# Reading an antibody interface on a PaaI family thioesterase

The starting design is an antibody Fv that sits across the β-strands of its target, a PaaI family thioesterase from Corynebacterium.

Target sequence: MSVAELLNTAISRPLTDAELSELNEINTGLDATLGVNYTVVSRKQVRAQISVAEGHLQPFGLVNGGVFCSLAESTGSLLAMILADGQPVAGVNNTTDMISSVKAGVVTVIAAPLHNGATTQLISVECFQRDRLVARTTLRTIRLEG

Starting design: VH: QVQLVQSGAEVKKPGSSVKVSCKASGGSFSKQIYSWVRQAPGQGLEWMGWISPLFDVTNYAQKFQGRVIITADESSNTAYMELNSLKSEDTAVYYCAKLAYYEGPGTVVLLPLYIDIWGQGTMVTVSS VL: DIVLTQTPLSLPVSLGDQASISCRSSQSLLDDDDSGSVHWYLQKPGQSPKLLIYKASNRASGVPDRFSGSGSGTDFTLKISRVEAEDLGVYFCSQKDDNERITFGAGTKLELK

This is the structural model for those sequences.
């Protein structure tokens, strides 16, 4: 399946494990570079993970704060496209608070809708290590077609 | 305050399936996260999976992936665990449980933390 | 996958003794913050497990203050300052992994000498 076909499926129902595996195999661009692995894709939530690797680190051995911005952008935009019933969307604001440092392990990302308007969407994205909140984002997107 | 009451003991043949129910009371059913844990006679605890009914999200232990189905019915305030292709090694007490969770602003995120409340257990015996 | 190693597996005691049970995780809990630490359960004979300590050191409602938990990283300890008869049973530690999956230790049986 293509990303567009998987996205269209997610509009009406959560992706199955097989569909998630397919999505993660065809992943490209920044998501592939960061090693983003989607674990839930639905209209209610998008969840993903990364395993921290050398390429995520700033020179002093902590995950670069921009990684959290990028995770929020990717997961939040995917959710926003689902909420827009497959219409293209563009990110117009990403406000990320870096709350706690991360140096290794797995980061879990959870995106959920705050507001699904006719023109704009507001998405809440929270990043965790285990039970610890490490970053929080408010993402604003806009539907590209009027 | 939340209470969990499970269905009664069952005897099953190898190759069959069992579906154990867990009726919840004393809280908002769909907002809770329900987990299943089993304990073979004389053995320790083995986690099977959990469900968040509010978000329709499930998570299964890798050992049980493909054999276990965890569901929830909001109309009856009941969670279910179905285990397929039963073997004698599946003889155990099956517990339902409720997880404590982190709740994000506006309840848009629920992150499971630990088990805080347990049901009474359901003995499932698999024998020929 | 996380492996939780409890020691000892059996702990014979006399009433009034202090008791100490160890739980070691195969994976570090990052930082010394209690946000994702080990949790402890007691299963008395013939009963369901019950939550005793959550997030390494917090007593669940109704748990007496003779129970205390400590630790961070990979090493966690449950202590009972003065063992009473009602404390006998099997103690399990538990931890949630990076995939939000739960693992239990093998258990420590607290029993009379």
């Amino acid at each position: 399946m293509s990303v567009a076909e998987l996205l269209n499926t997610a509009i009406s129902r959560p992706l199955t494990d097989a569909e998630l595996s397919e999505l993660n195999e065809i992943n490209t661009g920044l998501d592939a570079t960061l090693g983003v692995n989607y674990t839930v894709v639905s209209r209610k939530q998008v969840r993903a993970q990364i395993s921290v690797a050398e390429g995520h680190l700033q020179p002093f051995g902590l995950v670069n704060g921009g990684v959290f911005c990028s995770l929020a952008e990717s997961t939040g935009s995917l959710l926003a496209m689902i909420l827009a019933d497959g219409q293209p969307v563009a990110g117009v604001n990403n406000t990320t608070d870096m709350i706690s440092s991360v140096k290794a392990g797995v980061v879990t990302v959870i995106a959920a809708p705050l507001h699904n308007g006719a023109t704009t969407q507001l998405i809440s994205v929270e990043c965790f290590q285990r039970d610890r909140l490490v970053a929080r984002t408010t993402l604003r997107t806009i539907r590209l077609e009027g | 305050q939340v209470q969990l009451v499970q269905s009664g003991a069952e005897v099953k043949k190898p190759g069959s399936s069992v579906k154990v129910s867990c009726k919840a009371s004393g809280g908002s059913f769909s907002k809770q996260i329900y987990s299943w844990v089993r304990q073979a006679p004389g053995q320790g605890l083995e986690w099977m999976g959990w469900i968040s009914p509010l978000f329709d999200v499930t998570n299964y232990a890798q050992k049980f992936q493909g054999r276990v189905i965890i569901t929830a019915d909001e109309s009856s305030n009941t969670a279910y665990m179905e285990l397929n292709s039963l073997k004698s090694e599946d003889t155990a007490v099956y517990y339902c449980a409720k997880l404590a969770y982190y709740e994000g602003p506006g309840t848009v995120v629920l992150l499971p933390l630990y088990i805080d409340i347990w049901g009474q257990g359901t003995m499932v015996t698999v024998s020929s | 996958d996380i492996v939780l190693t409890q020691t000892p597996l059996s702990l014979p005691v006399s009433l009034g003794d202090q008791a100490s049970i160890s739980c070691r995780s195969s994976q570090s809990l990052l930082d010394d913050d209690d946000s994702g630490s080990v949790h402890w359960y007691l299963q008395k004979p013939g009963q369901s497990p019950k939550l005793l300590i959550y997030k390494a050191s917090n007593r669940a409602s109704g748990v007496p203050d003779r129970f205390s938990g400590s630790g961070s990283g990979t090493d966690f300890t449950l202590k009972i300052s003065r063992v009473e008869a009602e404390d006998l049973g099997v103690y399990f530690c538990s931890q949630k992994d990076d995939n939000e999956r739960i693992t239990f230790g093998a258990g420590t049986k607290l029993e009379l000498k």

Residues are numbered sequentially along each chain, not by an antibody scheme. The heavy-chain loop CDR-H3 covers a hydrophobic patch formed by target Ile110, Leu114 and Phe128, while CDR-H2 rests against target Val40 and Gln45. The light-chain loops CDR-L1 and CDR-L3 form salt bridges with a charged turn, target Arg130, Asp131 and Arg132.

Every structure here, and every verdict on whether a mutation helps, harms or maintains binding, is computed rather than measured. Each design is made from, and compared with, the best one so far, called the template.

## The light chain and the charged turn

Q: What happens on mutating light-chain serine 28 to aspartate, lysine 96 to aspartate and aspartate 98 to isoleucine?

A: Predicted affinity decreases sharply. In the template, light-chain Lys96 pairs with target Asp131, light-chain Asp98 pairs with target Arg130, and light-chain Ser28 only grazes that arginine. The mutant cannot be placed reliably. Removing both salt bridges and facing acid with acid is a likely cause, though the mutations cannot be judged separately.

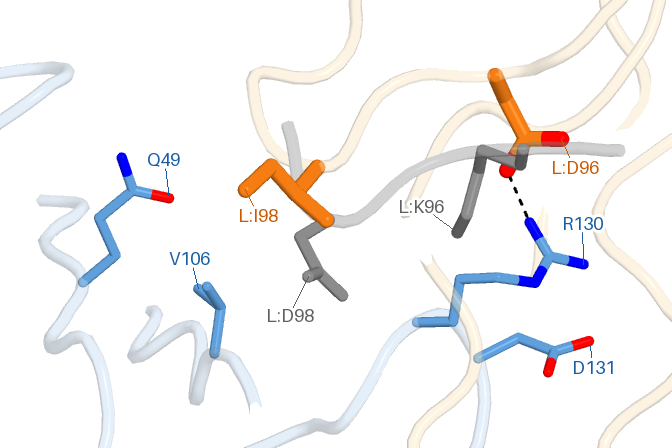
Light-chain aspartate 98 to isoleucine and lysine 96 to aspartate, with old side chains gray, new ones orange, and target Gln49, Val106, Arg130 and Asp131 blue. Dashes in these pictures mark polar contacts in a single prediction; the text follows the consensus of the predictions, so the two can differ.

Q: What about light-chain aspartate 98 to glycine, alone?

A: This design is predicted to bind worse. Gly98 makes a backbone hydrogen bond to target Thr108 instead of Gln49, but gives up the salt bridge to target Arg130 and the packing against Val106 and Arg130. Heavy-chain Tyr102 also loses its hydrogen bond to target Glu126. The aspartate seems to supply both useful charge and contact surface.

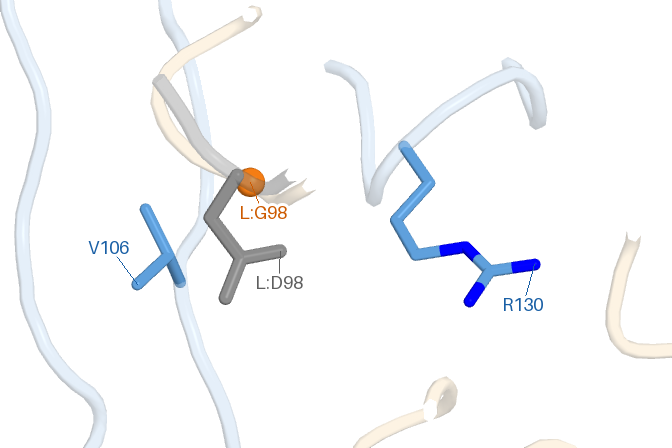
Light-chain aspartate 98 to glycine, beside target Val106 and Arg130.

## The heavy-chain loops across the strands

Q: How does heavy-chain aspartate 56 to tyrosine fare?

A: Predicted affinity is essentially unchanged, and the template stays. Asp56 only brushes target Pro14, and the tyrosine finds no lasting partner, so little seems to be at stake in the swap. Light-chain Asp98 loses its packing against target Arg130 without evident cost.

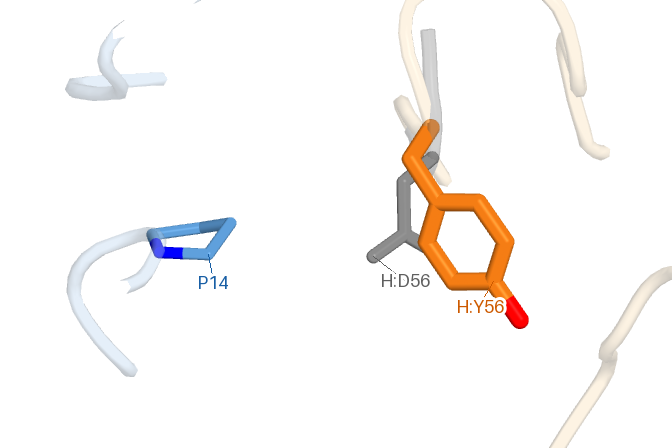
Heavy-chain aspartate 56 to tyrosine, near target Pro14.

Q: And heavy-chain tyrosine 102 to arginine?

A: The mutation is predicted to destabilize the complex severely. Tyr102 lies against target Phe128 and hydrogen-bonds to Glu126. Arginine could in principle pair with that glutamate, but no dependable binding arrangement emerges. A flexible, charged side chain is probably a poor substitute for the ring.

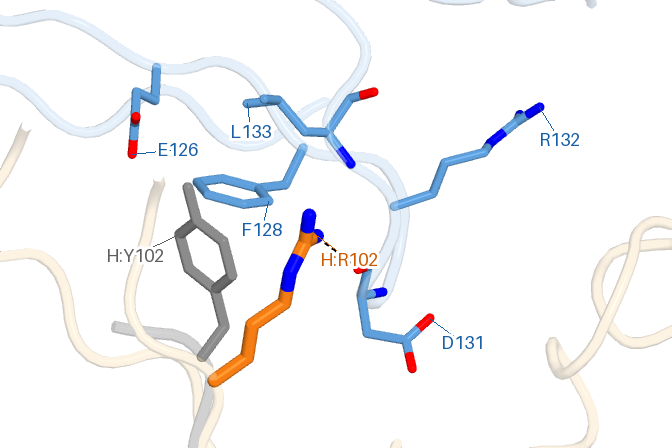
Heavy-chain tyrosine 102 to arginine, with target Glu126, Phe128, Asp131, Arg132 and Leu133.

Q: What follows from heavy-chain valine 109 to histidine, together with light-chain aspartate 33 to tyrosine and glutamate 100 to aspartate?

A: The design is predicted to bind far worse, and its position on the target is uncertain. Heavy-chain Val109 normally nestles among target Ile110, Glu126 and Phe128, where a larger, polar histidine may not fit. Losing the salt bridge from light-chain Asp33 to target Arg132 could also contribute. Light-chain Glu100 only skims target Arg47 and Thr108.

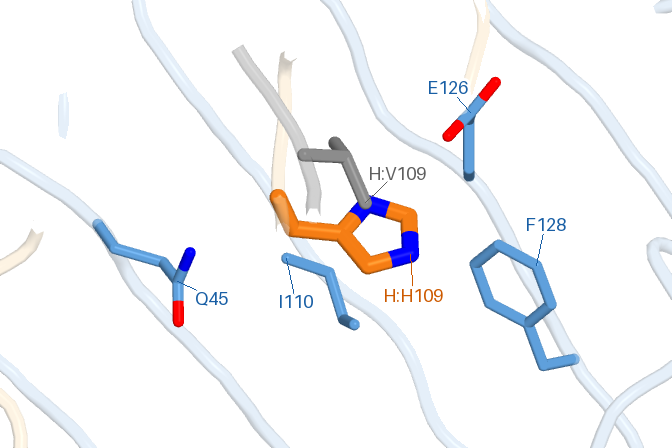
Heavy-chain valine 109 to histidine, among target Gln45, Ile110, Glu126 and Phe128.

Q: What if heavy-chain serine 30 to lysine and phenylalanine 55 to glutamate accompany light-chain aspartate 97 to leucine?

A: Predicted affinity decreases steeply. Of the original residues, only heavy-chain Phe55 has a substantial contact, against target Gln45. Heavy-chain Ser30 has no steady partner, and light-chain Asp97 just reaches target Arg130. Trading the ring for a charge may hurt, but without a trustworthy model of the mutant complex this remains a guess.

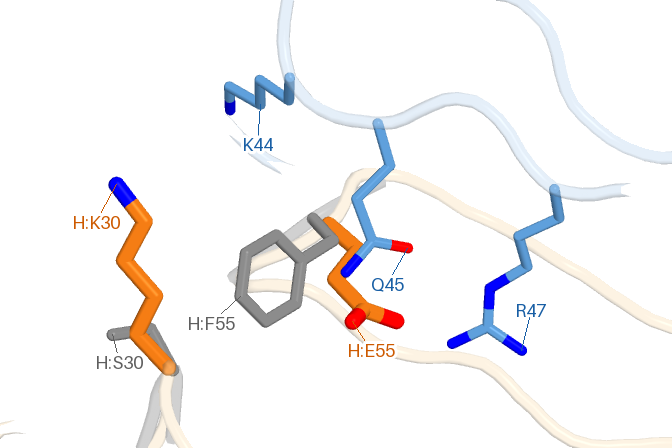
Heavy-chain phenylalanine 55 to glutamate and serine 30 to lysine, laid onto the earlier design's pose near target Lys44, Gln45 and Arg47.

## The edges of the hydrophobic patch and the turn

Q: What does heavy-chain valine 108 to leucine do?

A: The design is predicted to bind about as well as the template, so valine stays. Leucine keeps the contact with target Leu114 and adds a backbone hydrogen bond to Gln45, while heavy-chain Tyr102 loses its bond to target Glu126. Gain and loss may cancel.

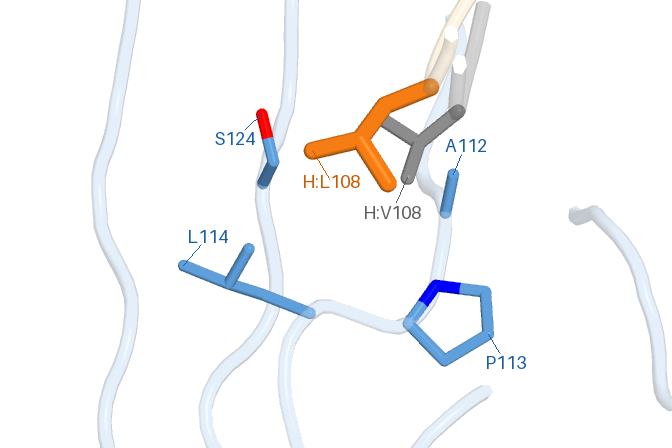
Heavy-chain valine 108 to leucine, beside target Ala112, Pro113, Leu114 and Ser124.

Q: How about light-chain aspartate 31 to tyrosine?

A: Predicted affinity increases, and this design becomes the template. Asp31 forms a salt bridge with target Arg132, whereas Tyr31 lies against target Gly105, Gln129 and Arg130 and hydrogen-bonds to Arg130. A broad ring with a polar tip apparently offers more here than the charge pair.

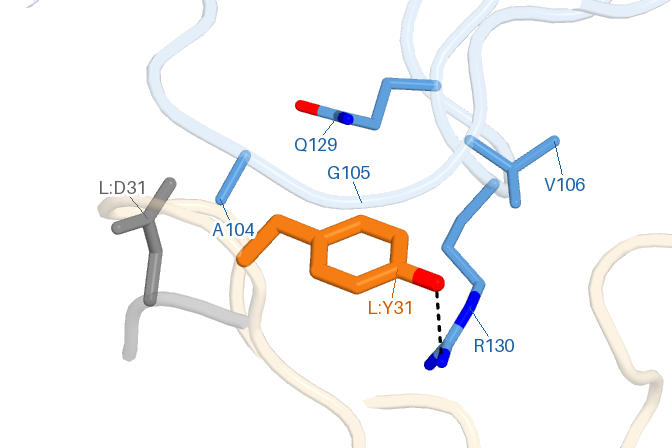
Light-chain aspartate 31 to tyrosine, with the old binder laid onto the new pose near target Gly105, Gln129 and Arg130.

Q: What comes of heavy-chain valine 108 to threonine?

A: The mutation is predicted to stabilize the complex, and it joins light-chain Tyr31 in the template. Both side chains touch target Leu114 and Ser124, so the contacts do not explain the gain. Threonine keeps valine's branched shape and adds a hydroxyl, which may suit this partly polar edge.

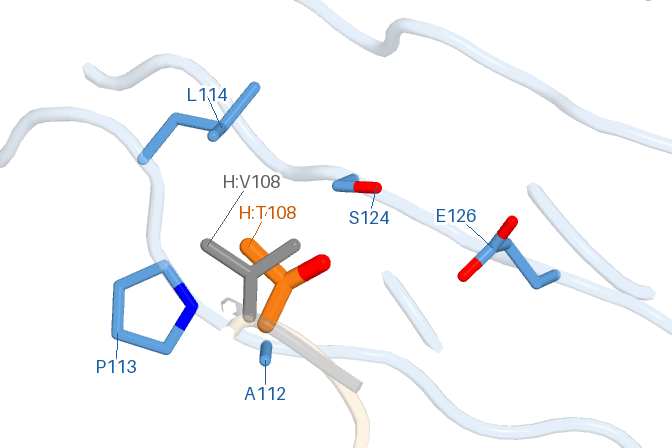
Heavy-chain valine 108 to threonine, beside target Leu114, Ser124 and Glu126.

Q: What is the effect of heavy-chain phenylalanine 55 to histidine and leucine 111 to tyrosine, plus light-chain aspartate 34 to glutamine?

A: Predicted affinity holds about level, and none of these mutations is kept. Heavy-chain His55 retains target Gln45 but loses Lys44, which Phe55 touches in this template. Heavy-chain Tyr111 keeps target Phe128, exchanges Asp131 for Ile110 and Arg130, and hydrogen-bonds to the Arg130 backbone. Light-chain Gln34 drops a faint contact with target Arg132. Further contacts appear elsewhere, yet a busier interface need not be a better one.

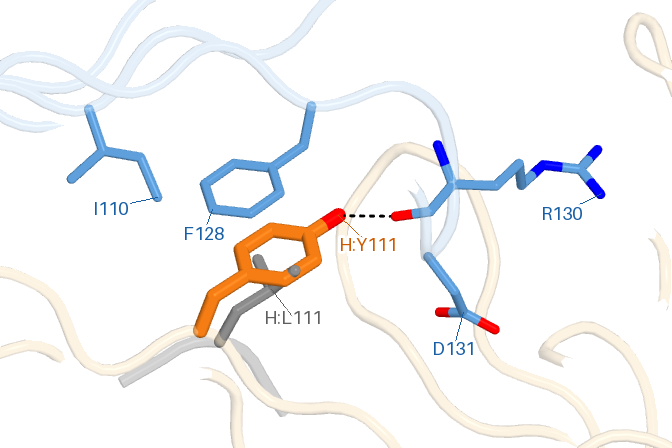
Heavy-chain leucine 111 to tyrosine, with target Ile110, Phe128, Arg130 and Asp131.

Q: How does heavy-chain glycine 104 to lysine fare alongside light-chain leucine 29 to tryptophan and aspartate 33 to glutamate?

A: This combination is predicted to bind much worse. The local contacts hardly explain it: light-chain Trp29 meets target Arg130 more fully, and light-chain Glu33 preserves the salt bridge to target Arg132. Heavy-chain Lys104 finds no partner, where glycine skims target Glu126. Replacing glycine may reshape CDR-H3, since, despite some gains elsewhere, heavy-chain Tyr102 loses its bond to target Glu126 and heavy-chain Thr108 leaves target Leu114.

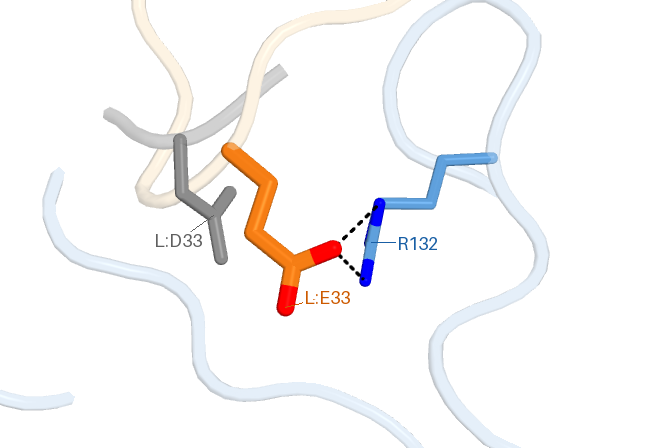
Light-chain aspartate 33 to glutamate, beside target Arg132.

## Side-chain reach and shape in CDR-H2 and CDR-H3

Q: What happens with heavy-chain aspartate 56 to glutamate and leucine 113 to isoleucine, plus light-chain leucine 30 to tryptophan?

A: The design is predicted to bind better, and all three mutations enter the template. Heavy-chain Glu56 packs against target Lys44 and forms a salt bridge, where the shorter aspartate scarcely reaches. Heavy-chain Ile113 still touches target Asp131, and light-chain Trp30 gains a glancing contact with target Arg130. Meanwhile heavy-chain Thr108 acquires a hydrogen bond to target Glu126, and heavy-chain Leu111 leaves target Asp131. The salt bridge is a plausible contributor, but no design isolates it.

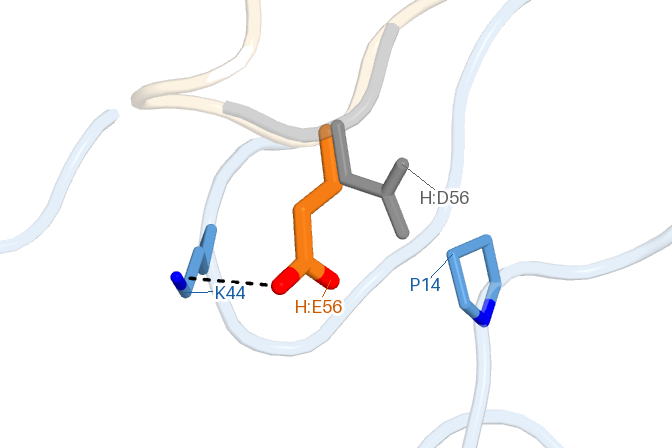
Heavy-chain aspartate 56 to glutamate, near target Pro14 and Lys44.

Q: And heavy-chain leucine 111 to isoleucine?

A: A large decrease in predicted affinity follows. Isoleucine keeps target Phe128 and adds Asp131, but hydrogen bonds vanish elsewhere: heavy-chain Tyr102 to target Glu126, light-chain Ser28 to target Arg130, and light-chain Ser35 to target Asp131. Branching closer to the backbone may disturb how both chains sit.

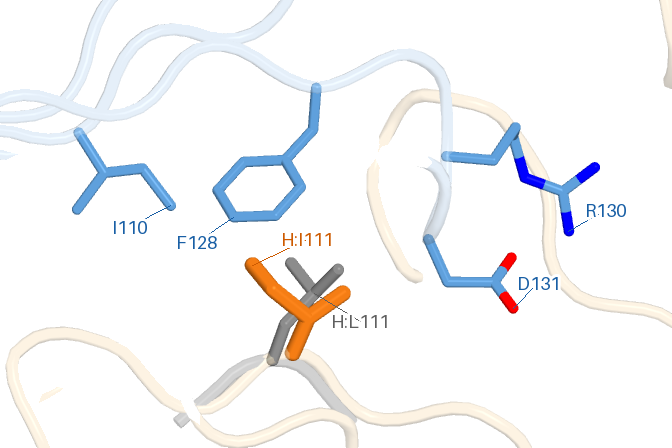
Heavy-chain leucine 111 to isoleucine, with target Ile110, Phe128, Arg130 and Asp131.

Q: What does heavy-chain threonine 108 to proline do?

A: It is predicted to destabilize the complex greatly. Thr108 touches target Leu114 and Ser124 and hydrogen-bonds to Glu126, and proline keeps none of this. Neighbouring residues find new contacts, but heavy-chain Tyr102 and light-chain Asn99 lose their bonds to target Glu126 and Gln49, respectively. Proline's constrained backbone probably redirects the loop.

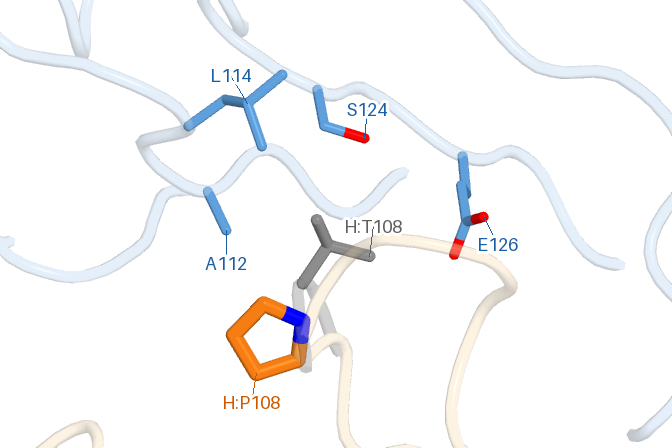
Heavy-chain threonine 108 to proline, beside target Ala112, Leu114, Ser124 and Glu126.

Q: How does heavy-chain phenylalanine 55 to leucine compare with the template?

A: It is predicted to bind worse. Leucine still meets target Gln45, but other contacts shift. New hydrogen bonds reach target Lys44, while heavy-chain Glu56 loses its packing there, heavy-chain Gln65 its bond to target Asp17, and heavy-chain Thr108 its contact with target Ser124. A flat ring may seat this loop better.

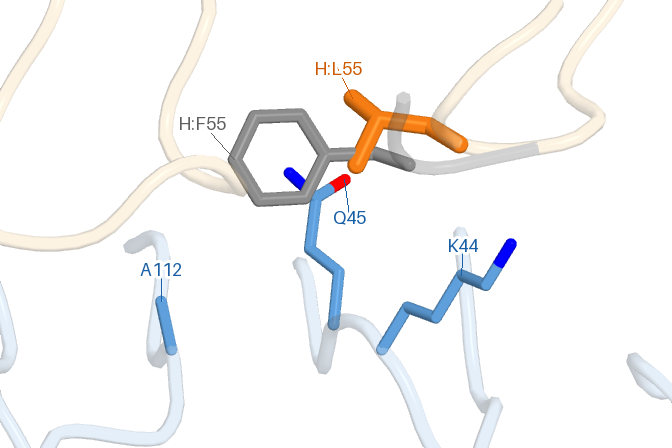
Heavy-chain phenylalanine 55 to leucine, near target Lys44, Gln45 and Ala112.

## The whole interface

The best design carries heavy-chain Glu56, Thr108 and Ile113 with light-chain Trp30 and Tyr31. It is predicted to bind far better than the starting design, and its interface is modelled with confidence.

Final design: VH: QVQLVQSGAEVKKPGSSVKVSCKASGGSFSKQIYSWVRQAPGQGLEWMGWISPLFEVTNYAQKFQGRVIITADESSNTAYMELNSLKSEDTAVYYCAKLAYYEGPGTTVLLPIYIDIWGQGTMVTVSS VL: DIVLTQTPLSLPVSLGDQASISCRSSQSLWYDDDSGSVHWYLQKPGQSPKLLIYKASNRASGVPDRFSGSGSGTDFTLKISRVEAEDLGVYFCSQKDDNERITFGAGTKLELK

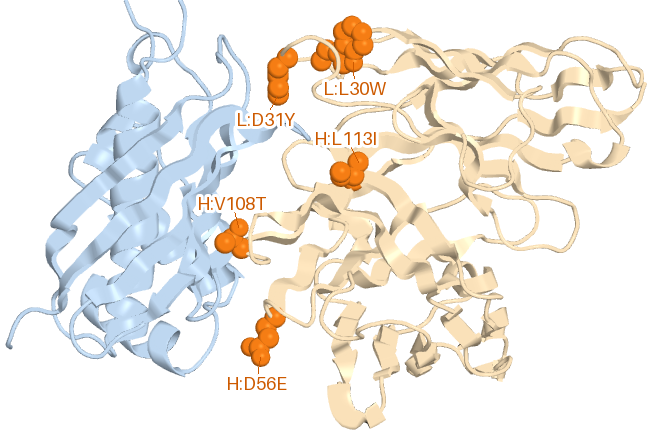
The final complex, with the target pale blue, the binder pale orange and side chains that differ from the start as orange spheres.

On the strands around target Phe128, the predictions favor a closely fitted CDR-H3: aromatic Tyr102, compact hydrophobic Val109, Leu111, and small polar Thr108 at the edge. In heavy-chain CDR-H2, they favor a ring at position 55 against target Gln45 and, less certainly, an acid at 56 long enough to reach target Lys44.

At the charged turn, they favor light-chain Lys96 opposite target Asp131, with light-chain Asp98 and Tyr31 engaging target Arg130. They argue against stripping those complementary charges and, in the heavy chain, against arginine at 102, proline at 108 or isoleucine at 111. Even a conservative mutation is best judged by what it does to the rest of the interface.